# Reading a Binder Interface Residue by Residue: A Minibinder on a Metallo-beta-lactamase Domain-Containing Protein

The target is a metallo-beta-lactamase domain-containing protein from Campylobacterales, shown here as a sequence that may be one domain of it.

Target sequence: MELLKKAFGVYATNCYILKTNIGDFIIDPGVGSAEWVLENAKNPIAILNTHGHFDHIWCNAELKKTLNVPIFCPKEDCFMLESDCFNLGLTPQNADRKVENNEIFYFDKNGLVETDSPDLAESGAKSRGDSGESSLESRVESRGDSSVESAKKAESAESKAESNPQIKVEYMFFPGHTPGCSMIKIGDFIFSGDFIFLNSIGRSDFPYSSDEAMQESLRQFGKIPYDLPLYPGHGDKTSIKAEQGNLRFWLK

Starting binder, 66 residues: MTIEEIWDLLIQRLKEESPEVPKLTERYQNNREEYLAEFEEVLAEYEGGDDPDDQVSELVREVSPT

All structures and outcomes described below were computed, not measured.

## Helix 1 and the C-terminal tail

The first mutant carried p.Glu17Gly, near the end of the binder's helix 1. In the starting design, which was also the best design so far, Glu17 lay against Gly9 and Val10 of the target. For the p.Glu17Gly variant, predicted affinity for the target fell relative to the best design so far, and Glu17 was kept. Glycine only just reached the same two target residues. Elsewhere, the binder's Leu24 exchanged a contact with the target's Leu88 for one with its Phe54, and the backbone hydrogen bond from the binder's Arg61 to the target's Arg203 was lost. The likely reason is that glycine, having no side chain, left little to cover Gly9 and Val10.

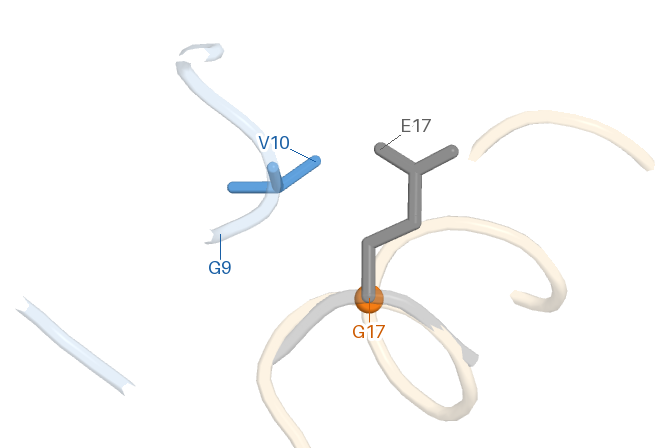
Close-up of p.Glu17Gly near Gly9 and Val10 of the target, with the old side chain in gray, the new one in orange and the target's residues in blue. These views use one predicted model apiece and draw its polar contacts as dashes; the description keeps to bonds found in a majority of the models.

The next substitution was p.Thr66Val, at the binder's last residue, in the loop that follows helix 3. Thr66 had rested on the target's Phe54 and touched nothing else there. The binder bearing p.Thr66Val was predicted to engage the target more tightly than the best design so far, so it became the new best and Val66 was carried forward. Valine kept the contact with Phe54 and added Phe86 and Leu88, while the binder's Leu24 also came to rest on Phe54. Valine is about the size of threonine but lacks its hydroxyl group, which probably suits a greasy patch of this kind better.

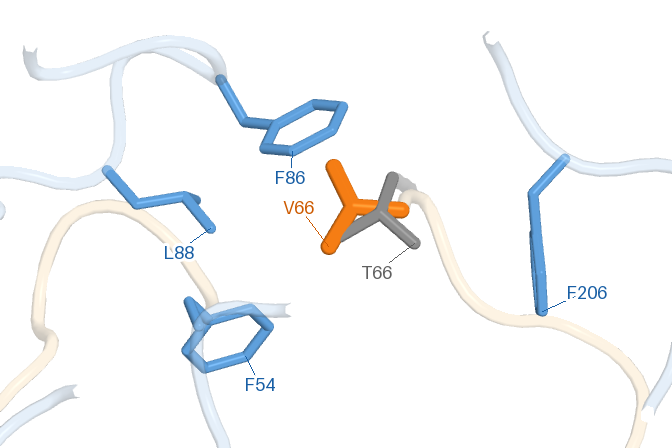
Close-up of p.Thr66Val beside Phe54, Phe86, Leu88 and Phe206 of the target.

## Helix 2 and helix 3

In p.Gln29Glu, a neutral side chain on the binder's helix 2 gave way to a negatively charged one of similar size. Gln29 had no lasting contact with the target. Seemingly, the predicted affinity of the p.Gln29Glu variant was about the same as that of the best design so far, which stayed as it was. Glu29 made no lasting contact either. The new charge probably sat too far from the target to matter much.

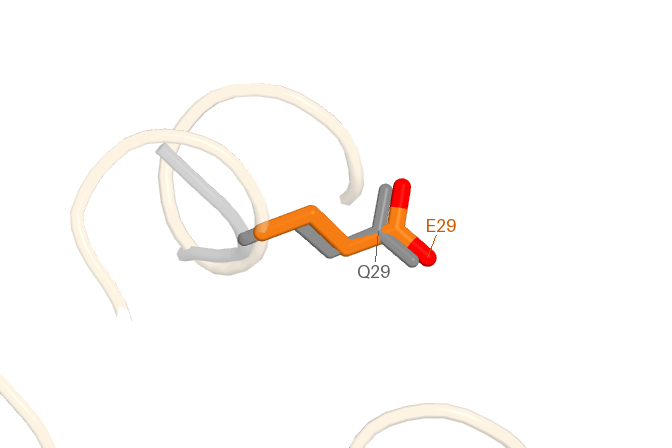
Close-up of p.Gln29Glu on helix 2 of the binder, where no target residue is close enough to be drawn.

The substitution p.Val60Ile fell on helix 3, where Val60 of the binder was packed against Val10 and Tyr11 of the target. Regarding the target, the p.Val60Ile variant was predicted to be a better binder than the best design so far, and Ile60 was carried forward alongside Val66. Isoleucine held on to the same two target residues, while the binder's Leu24 lost its contact with Phe54. Isoleucine is slightly larger than valine and just as nonpolar, so it may simply have covered Val10 and Tyr11 more fully.

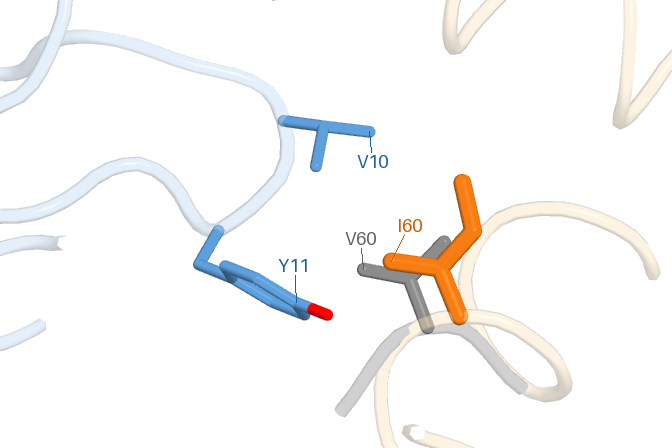
Close-up of p.Val60Ile against Val10 and Tyr11 of the target.

One residue further along helix 3, p.Arg61Asp replaced a positive charge with a negative one. Arg61 of the binder met the target through its backbone, which was hydrogen-bonded to the target's Arg203. The p.Arg61Asp variant's affinity for the target was estimated to be close to that of the best design so far, and Arg61 was retained. Asp61 made the same backbone hydrogen bond. Because the backbone supplies this contact, the identity of the side chain probably counted for little.

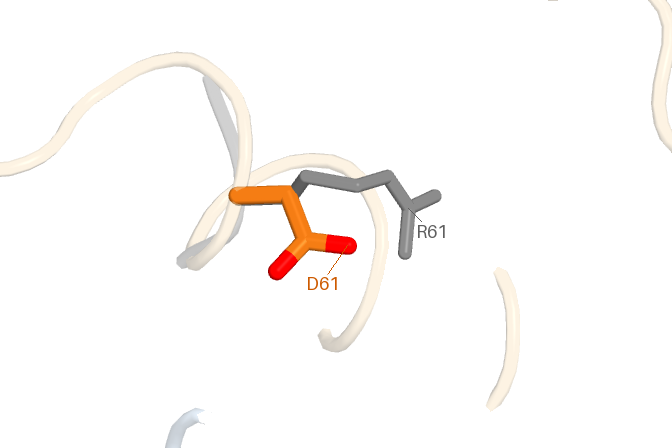
Close-up of p.Arg61Asp on helix 3 of the binder, where no target residue is close enough to be drawn.

## Helix 1, helix 3 and the tail together

Three substitutions then came at once: p.Leu10Phe and p.Glu17Gly on helix 1, and p.Val63Leu on helix 3. Leu10 and Val63 had no lasting contact with the target, whereas Glu17 was packed on the target's Val10. For this triple variant, predicted affinity for the target rose far above that of the best design so far, and Phe10, Gly17 and Leu63 were all carried forward.

The contacts do not account for so large a gain. Phe10 and Leu63 still did not touch the target, and Gly17 barely met Gly9 and Val10. Val66 of the binder gained the target's His53, but Arg13 lost Val10, and Lys23 and Arg27 each lost a hydrogen bond to Asn87. The two larger nonpolar side chains may have steadied the binder itself, though the trial cannot separate the three effects. Glycine at position 17 had been unfavorable on its own in the starting design.

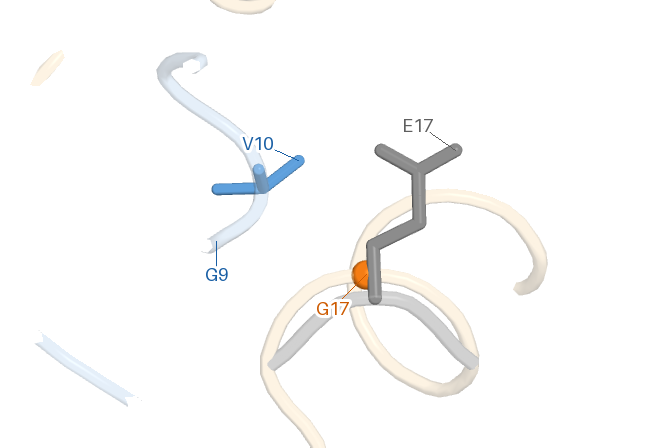
Close-up of p.Glu17Gly, one of the three substitutions, near Gly9 and Val10 of the target.

The tail was changed again by p.Val66Trp. Val66 was by now packed against His53, Phe54 and Phe86 of the target. The binder bearing p.Val66Trp was predicted to engage the target less tightly than the best design so far, and Val66 stayed. Tryptophan actually touched more of the target, meeting Phe54, Phe86, Leu88, Phe206 and Pro207, but it gave up His53. Nearby, the binder's Tyr28 gained a hydrogen bond to the target's Tyr11, while Val21 lost Phe54 and Ser64 lost Tyr11. The bulk of tryptophan may have cost more in displaced neighbors than its extra contacts returned.

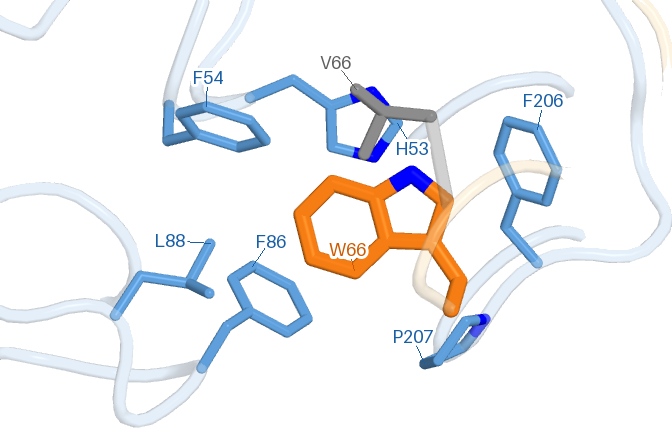
Close-up of p.Val66Trp with His53, Phe54, Phe86, Leu88, Phe206 and Pro207 of the target, the earlier binder being laid onto the mutant's pose.

## Leu14 and the grip on Val10

The mutant p.Leu14Phe altered a residue on helix 1 that rested on the target's Val10. Seemingly, its predicted affinity for the target was far lower than that of the best design so far, and Leu14 was kept. The model offered no dependable placement of the mutant on the target, so its contacts cannot be read. Phenylalanine is as nonpolar as leucine but larger and flat, which suggests that size or shape, not greasiness, was the difficulty.

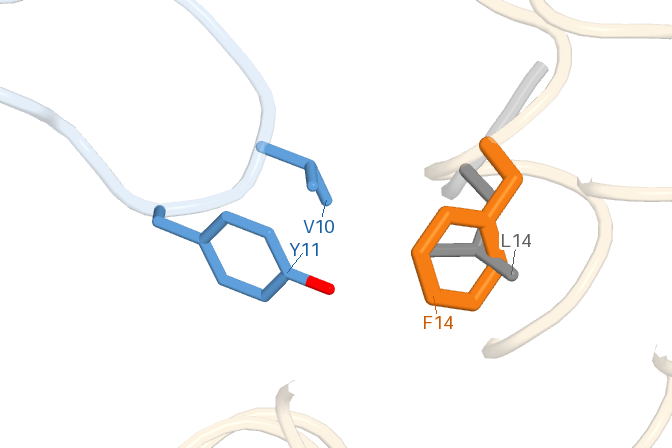
Close-up of p.Leu14Phe near Val10 and Tyr11 of the target, with the mutant laid onto the earlier design's pose.

## The loop, helix 2 and the two ends of the binder

Another triple mutant combined p.Val21Phe in the loop between helices 1 and 2, p.Arg27Leu on helix 2 and p.Arg61Ala on helix 3. Val21 of the binder packed on Val31, Phe54, Trp58 and Leu88 of the target; the Arg27 side chain was hydrogen-bonded to the backbone of Phe86; and the backbone of Arg61 was bonded to Arg203. Regarding the target, this variant was predicted to be a far worse binder than the best design so far, and none of the three changes was kept.

Phe21 touched the same four target residues as before. Leu27, however, only brushed Leu88, and Ala61 lost its contact with Arg203. The binder's Ser18 also let go of Val10, although Tyr28 gained a hydrogen bond to Tyr11. Leucine's side chain cannot hydrogen-bond, so the loss at position 27 was expected, but its share of the damage is unknown.

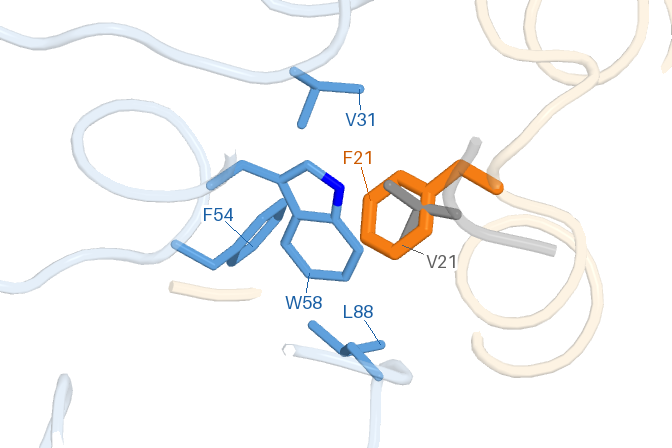
Close-up of p.Val21Phe, one of the three substitutions, among Val31, Phe54, Trp58 and Leu88 of the target.

On helix 1, p.Arg13Ile exchanged a long, positively charged side chain for a shorter nonpolar one. Arg13 of the binder had only a marginal contact with the target's Val10. The p.Arg13Ile variant's affinity for the target was estimated to be far lower than that of the best design so far, and Arg13 remained. Again no trustworthy pose emerged, and so slight an earlier contact does not explain so large a drop.

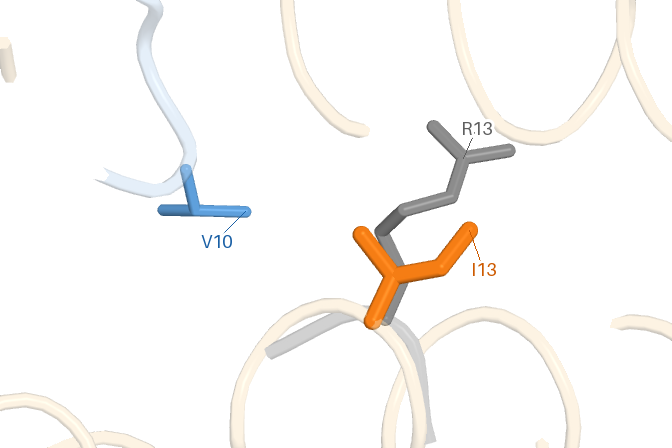
Close-up of p.Arg13Ile near Val10 of the target, with the mutant laid onto the earlier design's pose.

A further mutant joined p.Leu24Phe on helix 2 with p.Pro65Leu and p.Val66Ile in the tail. Leu24 packed on Tyr11, Phe54 and Leu88 of the target, Pro65 lay loosely near Tyr11, Phe54, Phe206 and Pro207, and Val66 rested on His53, Phe54 and Phe86. For this triple variant, predicted affinity for the target fell far below that of the best design so far, which was left unchanged.

Several contacts had in fact been added. Phe24 reached Val10 as well as its earlier partners, Leu65 made a backbone hydrogen bond to Tyr11, and the binder's Glu20 and Lys23 gained hydrogen bonds. Against this, Ile66 exchanged Phe54 for Phe206, Ser18 lost Val10 and Glu20 lost its packing on Val31. The added bulk may have disturbed the fit, but no single substitution can be blamed.

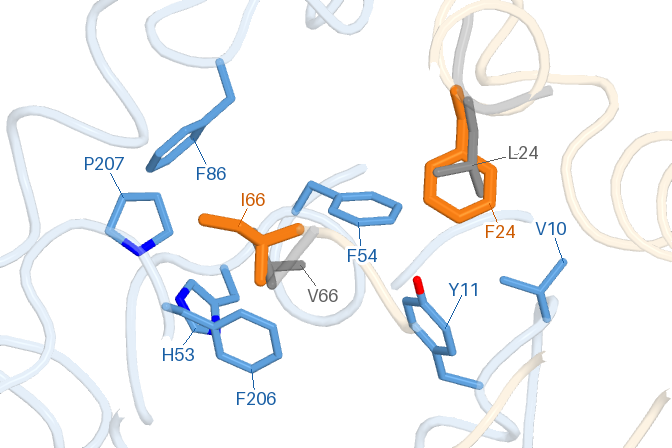
Close-up of p.Leu24Phe and p.Val66Ile with Val10, Tyr11, His53, Phe54, Phe86, Phe206 and Pro207 of the target.

## Position 20 in the loop

The substitution p.Glu20Asp shortened an acidic side chain in the loop between helices 1 and 2, where Glu20 of the binder lay against the target's Val31. The binder bearing p.Glu20Asp was predicted to engage the target about as tightly as the best design so far, and Glu20 was retained. Asp20 sat only loosely near Val31, Gly32 and Trp58. The charge was unchanged, and the packing it lost was apparently worth little.

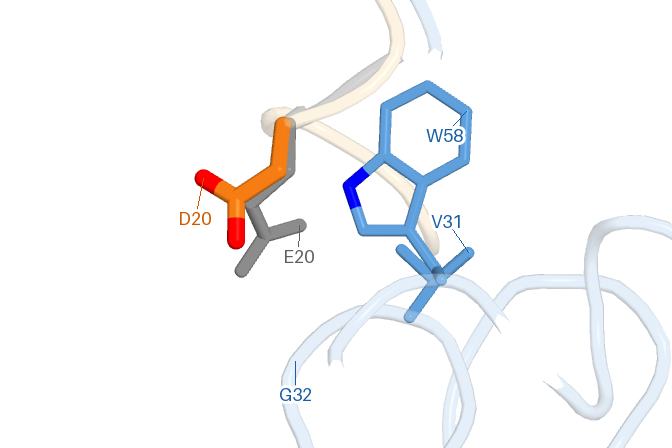
Close-up of p.Glu20Asp near Val31, Gly32 and Trp58 of the target.

At the same position, p.Glu20Phe put an aromatic ring in place of the acid that packed on Val31. Seemingly, the predicted affinity of this variant for the target was lower than that of the best design so far, and Glu20 stayed. Phe20 packed on both Val31 and Gly32, but the binder's neighboring Val21 lost Leu88. The larger, uncharged ring probably gained less at its own site than it cost nearby.

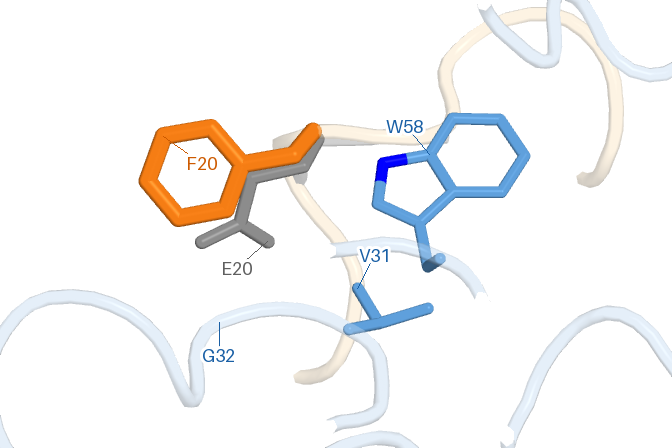
Close-up of p.Glu20Phe near Val31, Gly32 and Trp58 of the target.

## Helix 3 and the start of helix 2

With p.Ser57Asp, a small polar residue on helix 3 became a charged one. Ser57 had no lasting contact with the target. Regarding the target, the p.Ser57Asp variant was predicted to be about as good a binder as the best design so far, which was not replaced. Asp57 had no lasting contact either, so the added charge probably lay too far away to be felt.

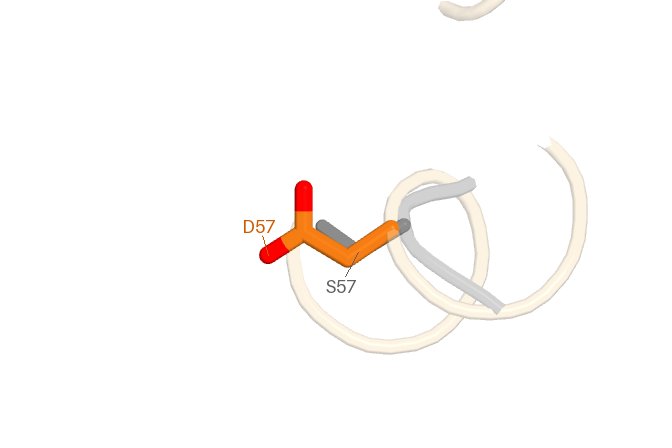
Close-up of p.Ser57Asp on helix 3 of the binder, where no target residue is close enough to be drawn.

The mutant p.Lys23His changed the start of helix 2, where Lys23 of the binder packed on the target's Leu88. The p.Lys23His variant's affinity for the target was estimated to be lower than that of the best design so far, and Lys23 was kept. His23 touched Asn87, Leu88 and Gly89 and formed a backbone-to-backbone hydrogen bond with Leu88. Pro22 and Pro65 of the binder gained contacts too, but Leu24 lost both Tyr11 and Leu88. That loss at a nonpolar neighbor may have outweighed the gains.

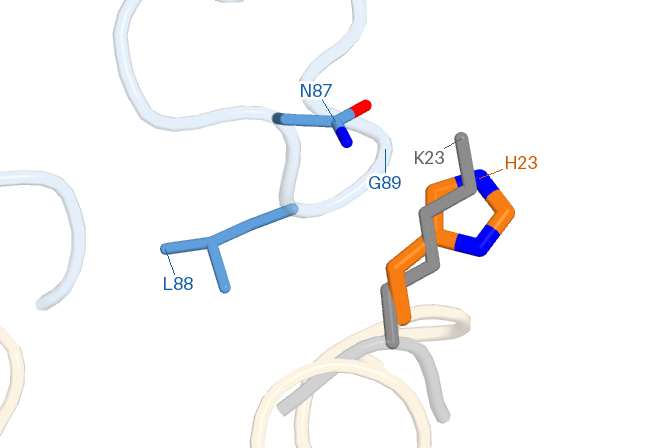
Close-up of p.Lys23His beside Asn87, Leu88 and Gly89 of the target.

## The assembled complex

The best design overall carried p.Leu10Phe, p.Glu17Gly, p.Val60Ile, p.Val63Leu and p.Thr66Val, and was predicted to bind far better than the starting design.

Final binder: MTIEEIWDLFIQRLKEGSPEVPKLTERYQNNREEYLAEFEEVLAEYEGGDDPDDQVSELIRELSPV

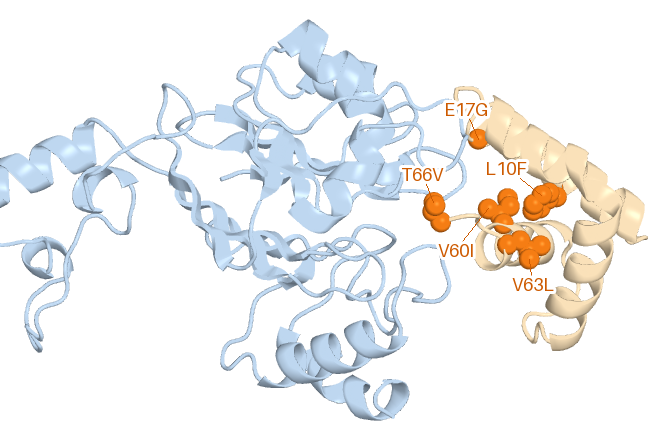
The whole final complex, with the target in pale blue, the binder in pale orange and the side chains that differ from the starting design as orange spheres.

## What this target wants from a binder

The predictions favor a binder that presents compact, nonpolar side chains to two neighboring patches of the target. At Val10 and Tyr11, leucine at binder position 14 and isoleucine at position 60 served best among the residues tried; phenylalanine at 14 was strongly disfavored. At His53, Phe54 and Phe86, valine at position 66 was preferred to threonine and to tryptophan. Isoleucine there was tried only in company, so its own effect is open.

Val21, Leu24 and Arg27 also carry the modelled interface, through packing at the first two and a side-chain hydrogen bond at the third. Their replacements failed only in groups, so keeping them is the cautious choice, not a proven need. Position 20 accepted either acid but not phenylalanine, and lysine was favored over histidine at 23. Arg13 seems worth keeping, though its contacts do not say why.

Away from the contacts, positions 29 and 57 tolerated an acidic residue with little change. Position 61 tolerated aspartate, probably because its backbone makes the contact. Glycine at 17 was unfavorable alone yet present in the much-improved triple, so its value may depend on its surroundings.

What the predictions advise against is bulk added for its own sake. Tryptophan at 66 and phenylalanine at 20 both gained contacts and still ranked lower, as did histidine at 23. On this target, a longer list of contacts was not a reliable sign of a better predicted binder; keeping the neighboring contacts intact appeared to matter as well.